Engineer: A loop tyrosine sits amid the hydrophobic side chains of this site on the MmcQ/YjbR family DNA-binding protein from Prevotella.

The target sequence is: MNIEDFRNHCLSLKEVSEEMHFDKSKNDYDHNILVFSIGNKWFCLVNIEVFYCCILKSSPDVSADLQAEYDAVRPAYHMNHRHWISVFFNQDMPDSHIIEHVDEAYHRVLSSLPKYECHKLV

The starting nanobody is: QLQLVESGGGLVQAGGSLRLSCTASGSTYIMGWFRQGPGKEREFVAYIFWDDGNSYYADSVKGRFTISRDNAKNTLYLQMNSLKSEDTAVYYCAAATPENPLAVVWGKGTRVTVSS

How do they meet?

Analyst: That tyrosine, target Y52, touches binder I30, Y47 and P101. Binder L102 rests against target I33, L45, V46, N47, C53 and I55, while binder D51 and D52 form salt bridges with target R74. Every structure and effect here is computed, not measured.

Engineer: Call the best binder so far the baseline. What's your estimate: does P101V strengthen, weaken or preserve its binding?

Analyst: Preserves it, by this estimate. Valine keeps the backbone hydrogen bond to target Y52 but gives up target I55, and binder L102 leaves target C53. The baseline stays.

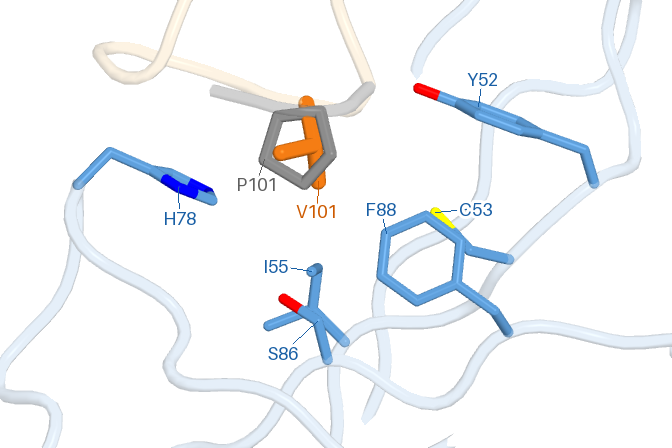
P101V near target Y52, C53 and I55, with the old side chain gray, the new one orange and target residues blue. The close-ups each come from a single predicted structure, whose polar contacts are dashed; the text goes by what most predictions agree on, which may be fewer bonds.

Engineer: Quick check on I30V: gain, loss or wash?

Analyst: A predicted wash. One carbon shorter, valine still reaches target Y52 but not F88, a contact that seems dispensable here. The edit isn't kept.

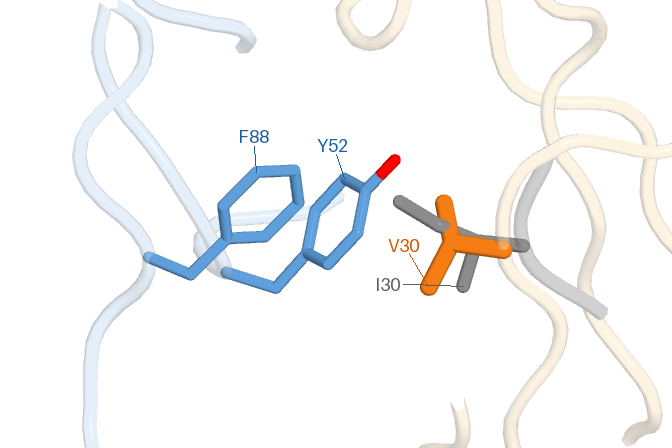
I30V beside target Y52 and F88.

Engineer: Is I30H tolerated without loss of affinity?

Analyst: No, predicted affinity drops. The mutant has no reliable pose, but a polar imidazole probably suits the rings of target Y52 and F88 less well than isoleucine or valine does.

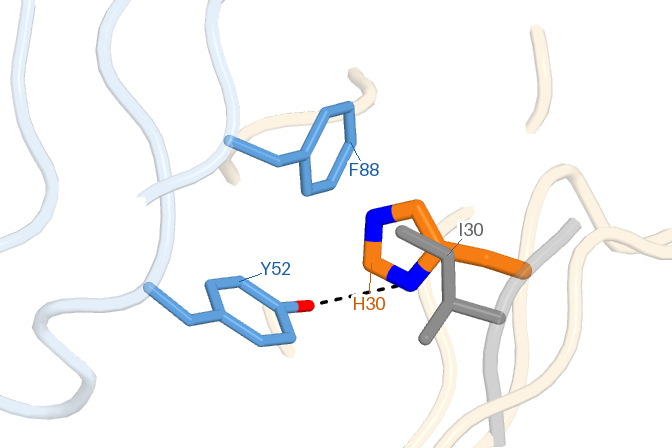
I30H beside target Y52 and F88.

Engineer: Does the F49Y mutant bind more tightly than the baseline?

Analyst: No, modelled binding is far weaker. Phenylalanine lies against target R74 and F88. The added hydroxyl may lack room or a hydrogen-bond partner, though the mutant can't be placed well enough to tell.

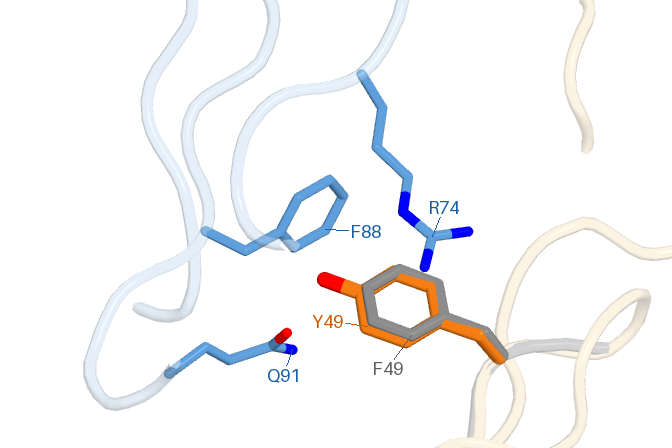
F49Y laid onto the earlier pose, near target R74, F88 and Q91.

Engineer: What's your estimate for F49S/A103K?

Analyst: It weakens predicted binding. Serine removes the ring that meets target R74 and F88, and lysine puts a charge where alanine touches target Y29. The pose is uncertain, and either edit could be responsible.

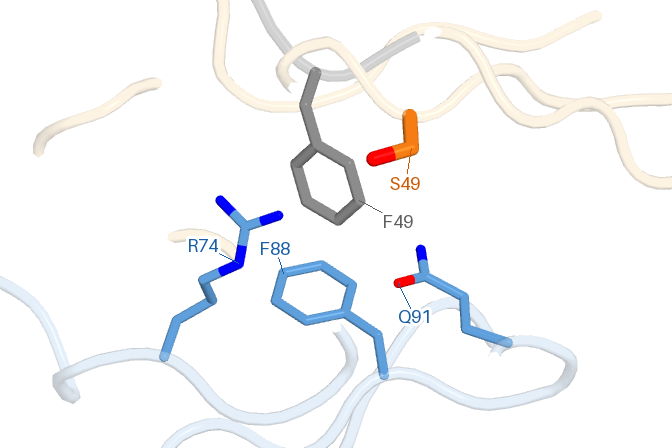
F49S near target R74, F88 and Q91.

Engineer: Y29L/P101L on the binder: gain, loss or wash?

Analyst: A computed loss, with no dependable pose. Binder Y29 only grazes target R74, P75 and F88, while binder P101 meets target Y52 and I55. Since valine is tolerated at 101, leucine may be too large, or the missing ring at 29 may matter.

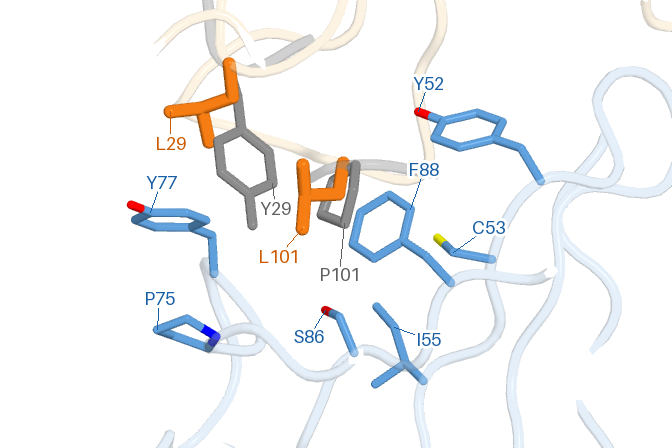
P101L and Y29L among target Y52, I55, P75 and F88.

Engineer: Is I30V/P98R/P101V tolerated?

Analyst: Yes, and predicted affinity even improves, making this the baseline. Where proline only skims target Y77, arginine lies against it and forms a hydrogen bond. Both valines keep contact with target Y52, and binder V101 now meets target C53 and F88. Each valine edit is neutral alone, which points to arginine, though the combination could matter.

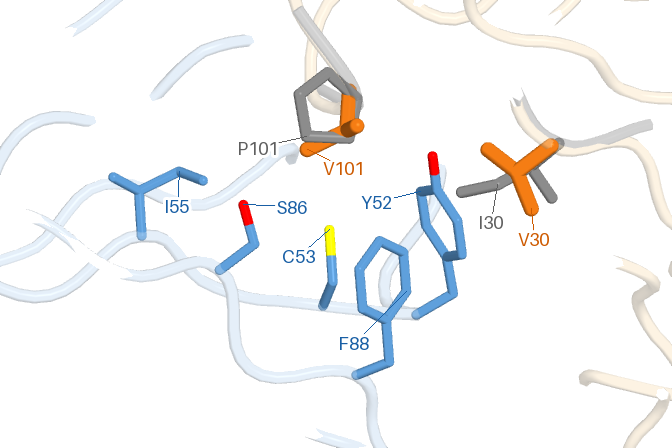
P101V and I30V near target Y52, C53 and F88.

Engineer: Does N54Q/R98I/V101W bind more tightly than that?

Analyst: No, it's predicted to be far weaker, with no settled pose. Isoleucine can't make arginine's hydrogen bond to target Y77, and tryptophan may crowd target C53 and F88. Binder N54 has only glancing contact with target D71 and R74, but the effects can't be separated.

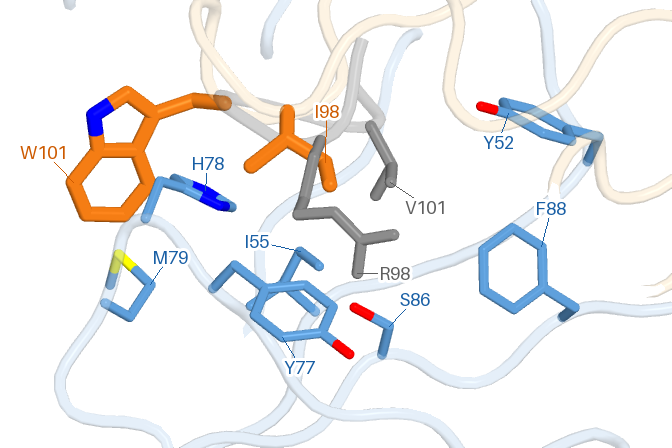
V101W and R98I laid onto the earlier pose, near target Y52, Y77 and F88.

Engineer: Would you expect binder Y29H/V104W to strengthen, weaken or preserve binding?

Analyst: Weaken it greatly, by this estimate. In this baseline, binder Y29 rests on target Y77, which histidine hardly reaches. Tryptophan keeps valine's contacts with target V50 and Y52, but its bulk may shift the binder: V30, F44 and V101 lose target Y52, N90 and C53, respectively. A new hydrogen bond from binder N100 to target D30 doesn't compensate.

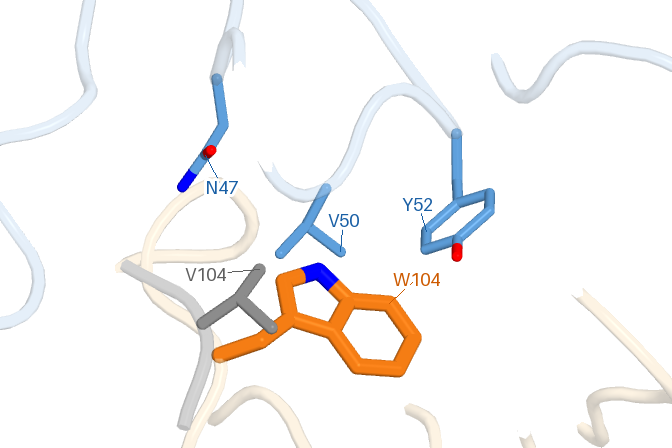
V104W beside target N47, V50 and Y52.

Engineer: Gain, loss or wash for T97P/R98P/N100H?

Analyst: A predicted loss. Histidine keeps target H78 and adds a hydrogen bond to target D30, while position 97 has no steady contact either way. Proline at 98 surrenders the bond to target Y77, a plausible cause, though adjacent prolines could also constrain the loop.

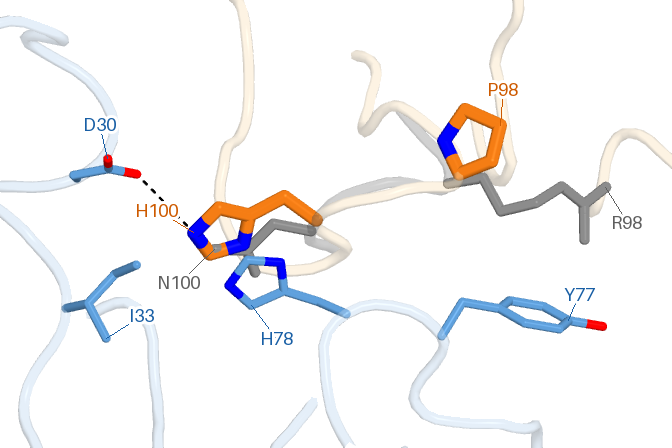
N100H and R98P near target D30, Y77 and H78.

Engineer: Does affinity survive R98N/L102I?

Analyst: Not fully; computed affinity falls. Asparagine touches target Y77 without the hydrogen bond. Isoleucine keeps target I33, L45 and I55 and the backbone bond to N47, but no longer packs against V46, N47 or C53. Either loss could contribute.

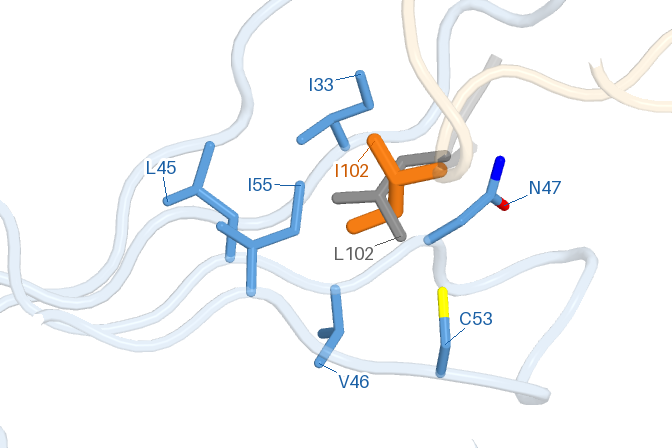
L102I among target I33, L45, V46, N47, C53 and I55.

Engineer: Does L102K alone bind more tightly?

Analyst: No, expected binding is far weaker. No trustworthy pose emerges, but leucine occupies a largely hydrophobic pocket, where burying lysine's charge would probably be costly.

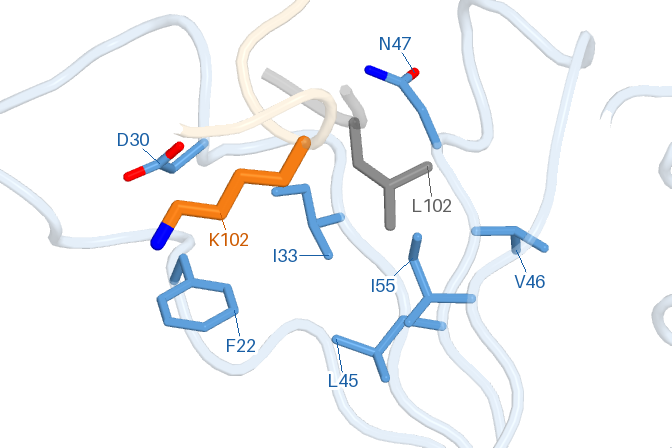
L102K laid onto the earlier pose, near target I33, L45 and I55.

Engineer: Your best estimate for F49L?

Analyst: It strengthens predicted binding and joins the baseline. Leucine keeps target R74 and F88 and adds Q91. Binder Y29 and V30 now reach target F88, and binder G32 gains a backbone hydrogen bond to target Y52 as V101 loses its own. Binder F44 and Y56 let go of target N90 and Q91, respectively. Given the tyrosine and serine mutants, I infer that a medium-sized hydrophobe fits best.

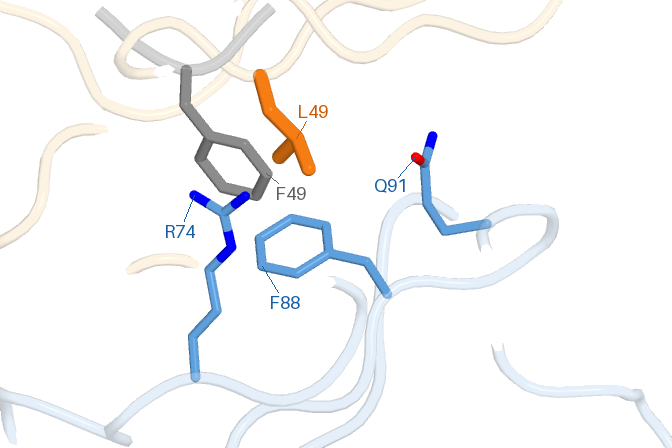
F49L beside target R74, F88 and Q91.

Engineer: R98P by itself: gain, loss or wash?

Analyst: A modelled loss. The hydrogen bond and most contact with target Y77 disappear, and a salt bridge gained between binder D51 and target R74 doesn't make up for them. This mutant isolates arginine's advantage over proline.

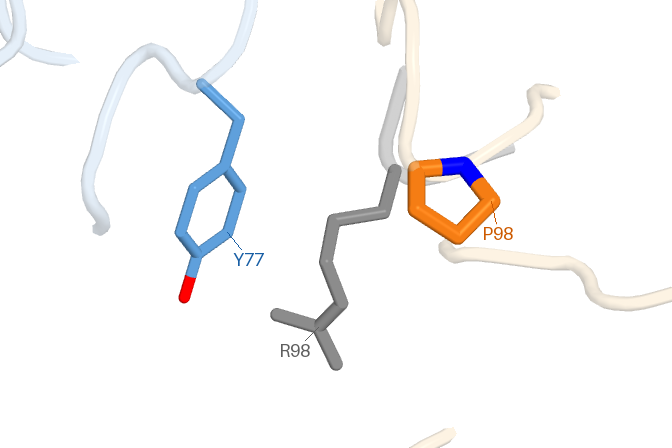
R98P beside target Y77.

Engineer: Is G32R/Y47F/S55K tolerated?

Analyst: No, predicted affinity falls sharply, and the pose is unresolved. Binder Y47 hydrogen-bonds to target Q91 and the F89 backbone, and phenylalanine lacks its hydroxyl. Arginine may not fit where glycine approaches target Y52, while binder S55 only brushes target Q91. No single edit can be blamed.

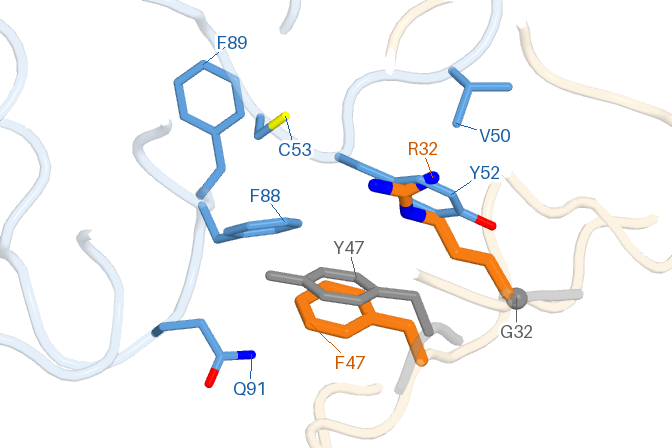
Y47F and G32R laid onto the earlier pose, near target Y52, F89 and Q91.

Engineer: Does V30I/R98P bind more tightly than the baseline?

Analyst: No, computed binding is far weaker. Proline again loses its hold on target Y77, but the drop exceeds that of R98P alone, so isoleucine seems to cost something in this setting. Both residues at 30 touch target Y52 and F88, so the contacts don't explain why.

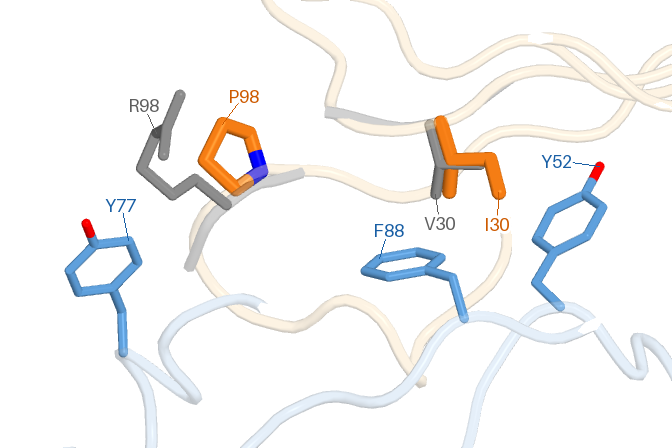
V30I and R98P near target Y52, Y77 and F88.

Engineer: Does binder Y29W/V104I strengthen, weaken or preserve binding?

Analyst: Strengthens it, by this estimate, and both edits carry forward. Tryptophan keeps target Y77 and trades F88 for R74 and P75. Isoleucine extends from target V50 to D30 and Y52, although binder W106 loses a hydrogen bond to target E49. Broader packing probably helps, but neither edit can take sole credit.

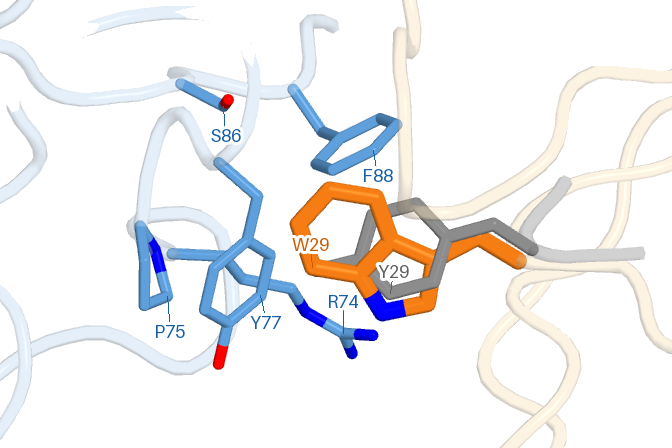
Y29W near target R74, P75 and Y77.

Engineer: Quick check on S55R/R98G?

Analyst: A predicted loss. Arginine at 55, like serine, only grazes target Q91, while glycine abandons target Y77 and may loosen the loop. Binder W29 and L49 lose target P75 and R74, respectively, though binder V101 and L102 gain target I55 and C53. I suspect the glycine.

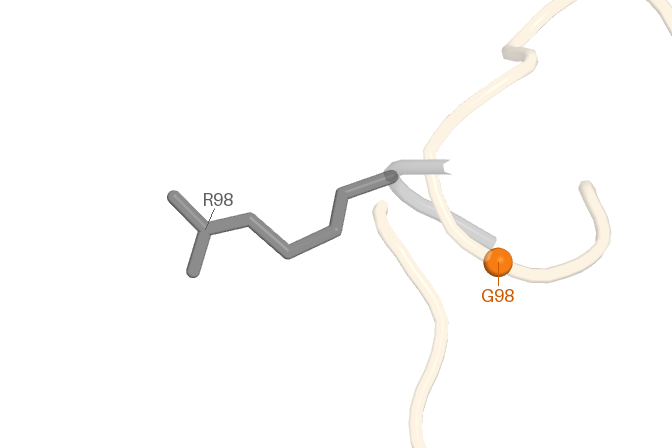
R98G, with the old binder laid onto the new pose and no target residue close enough to draw.

Engineer: Is L49F/N100H/I104V tolerated without loss of affinity?

Analyst: No, modelled affinity drops steeply. Phenylalanine loses target Q91, histidine moves from target H78 to target Y29, and valine loses target D30. Despite some added packing on target F88 and Q91, binder G32 and F34 lose target Y52. That fits the earlier preference for leucine at 49 without isolating it.

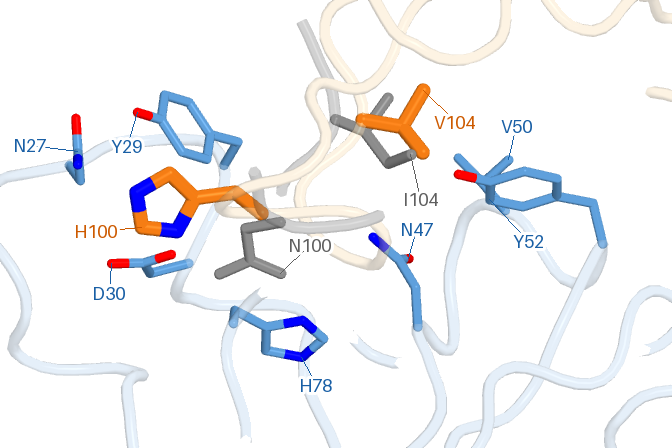
I104V and N100H near target Y29, D30, V50 and H78.

Engineer: Which design comes out best overall?

Analyst: The one carrying Y29W/I30V/F49L/P98R/P101V/V104I. Its predicted binding is far better than the starting nanobody's, and its interface is confidently modelled.

Its sequence is: QLQLVESGGGLVQAGGSLRLSCTASGSTWVMGWFRQGPGKEREFVAYILWDDGNSYYADSVKGRFTISRDNAKNTLYLQMNSLKSEDTAVYYCAAATRENVLAIVWGKGTRVTVSS

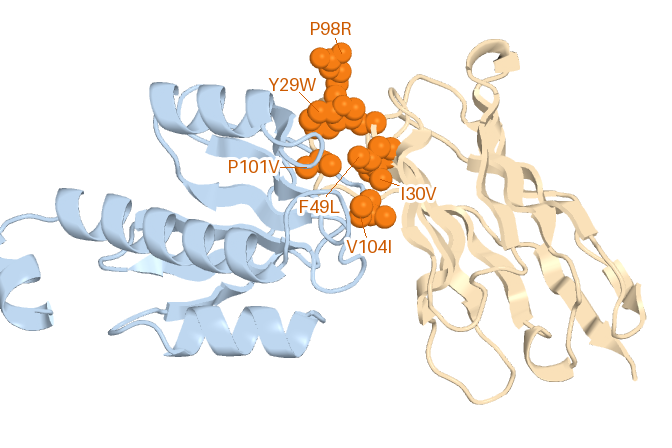
The final complex, with the target pale blue, the binder pale orange and side chains that differ from the start as orange spheres.

Engineer: So what does this target want from a binder?

Analyst: The predictions favor closely fitted hydrophobic side chains: leucine at binder 102 for the pocket around target I33, L45 and I55, leucine at 49 against target R74, F88 and Q91, and valines at 30 and 101 beside target F88. Tryptophan at 29 and isoleucine at 104 are favored as a pair.

Among polar contacts, the clearest preference is arginine at 98, which both packs against and hydrogen-bonds to target Y77. The best design also keeps binder G32 against target Y52, binder Y47 bonded to target F89 and Q91, and binder D51 and D52 paired with target R74, though no mutant tests these individually.

The predictions argue against lysine at 102, histidine at 30, tyrosine at 49 and proline at 98. Tryptophan at 101 or 104 also looks best avoided, although that evidence comes only from combined edits.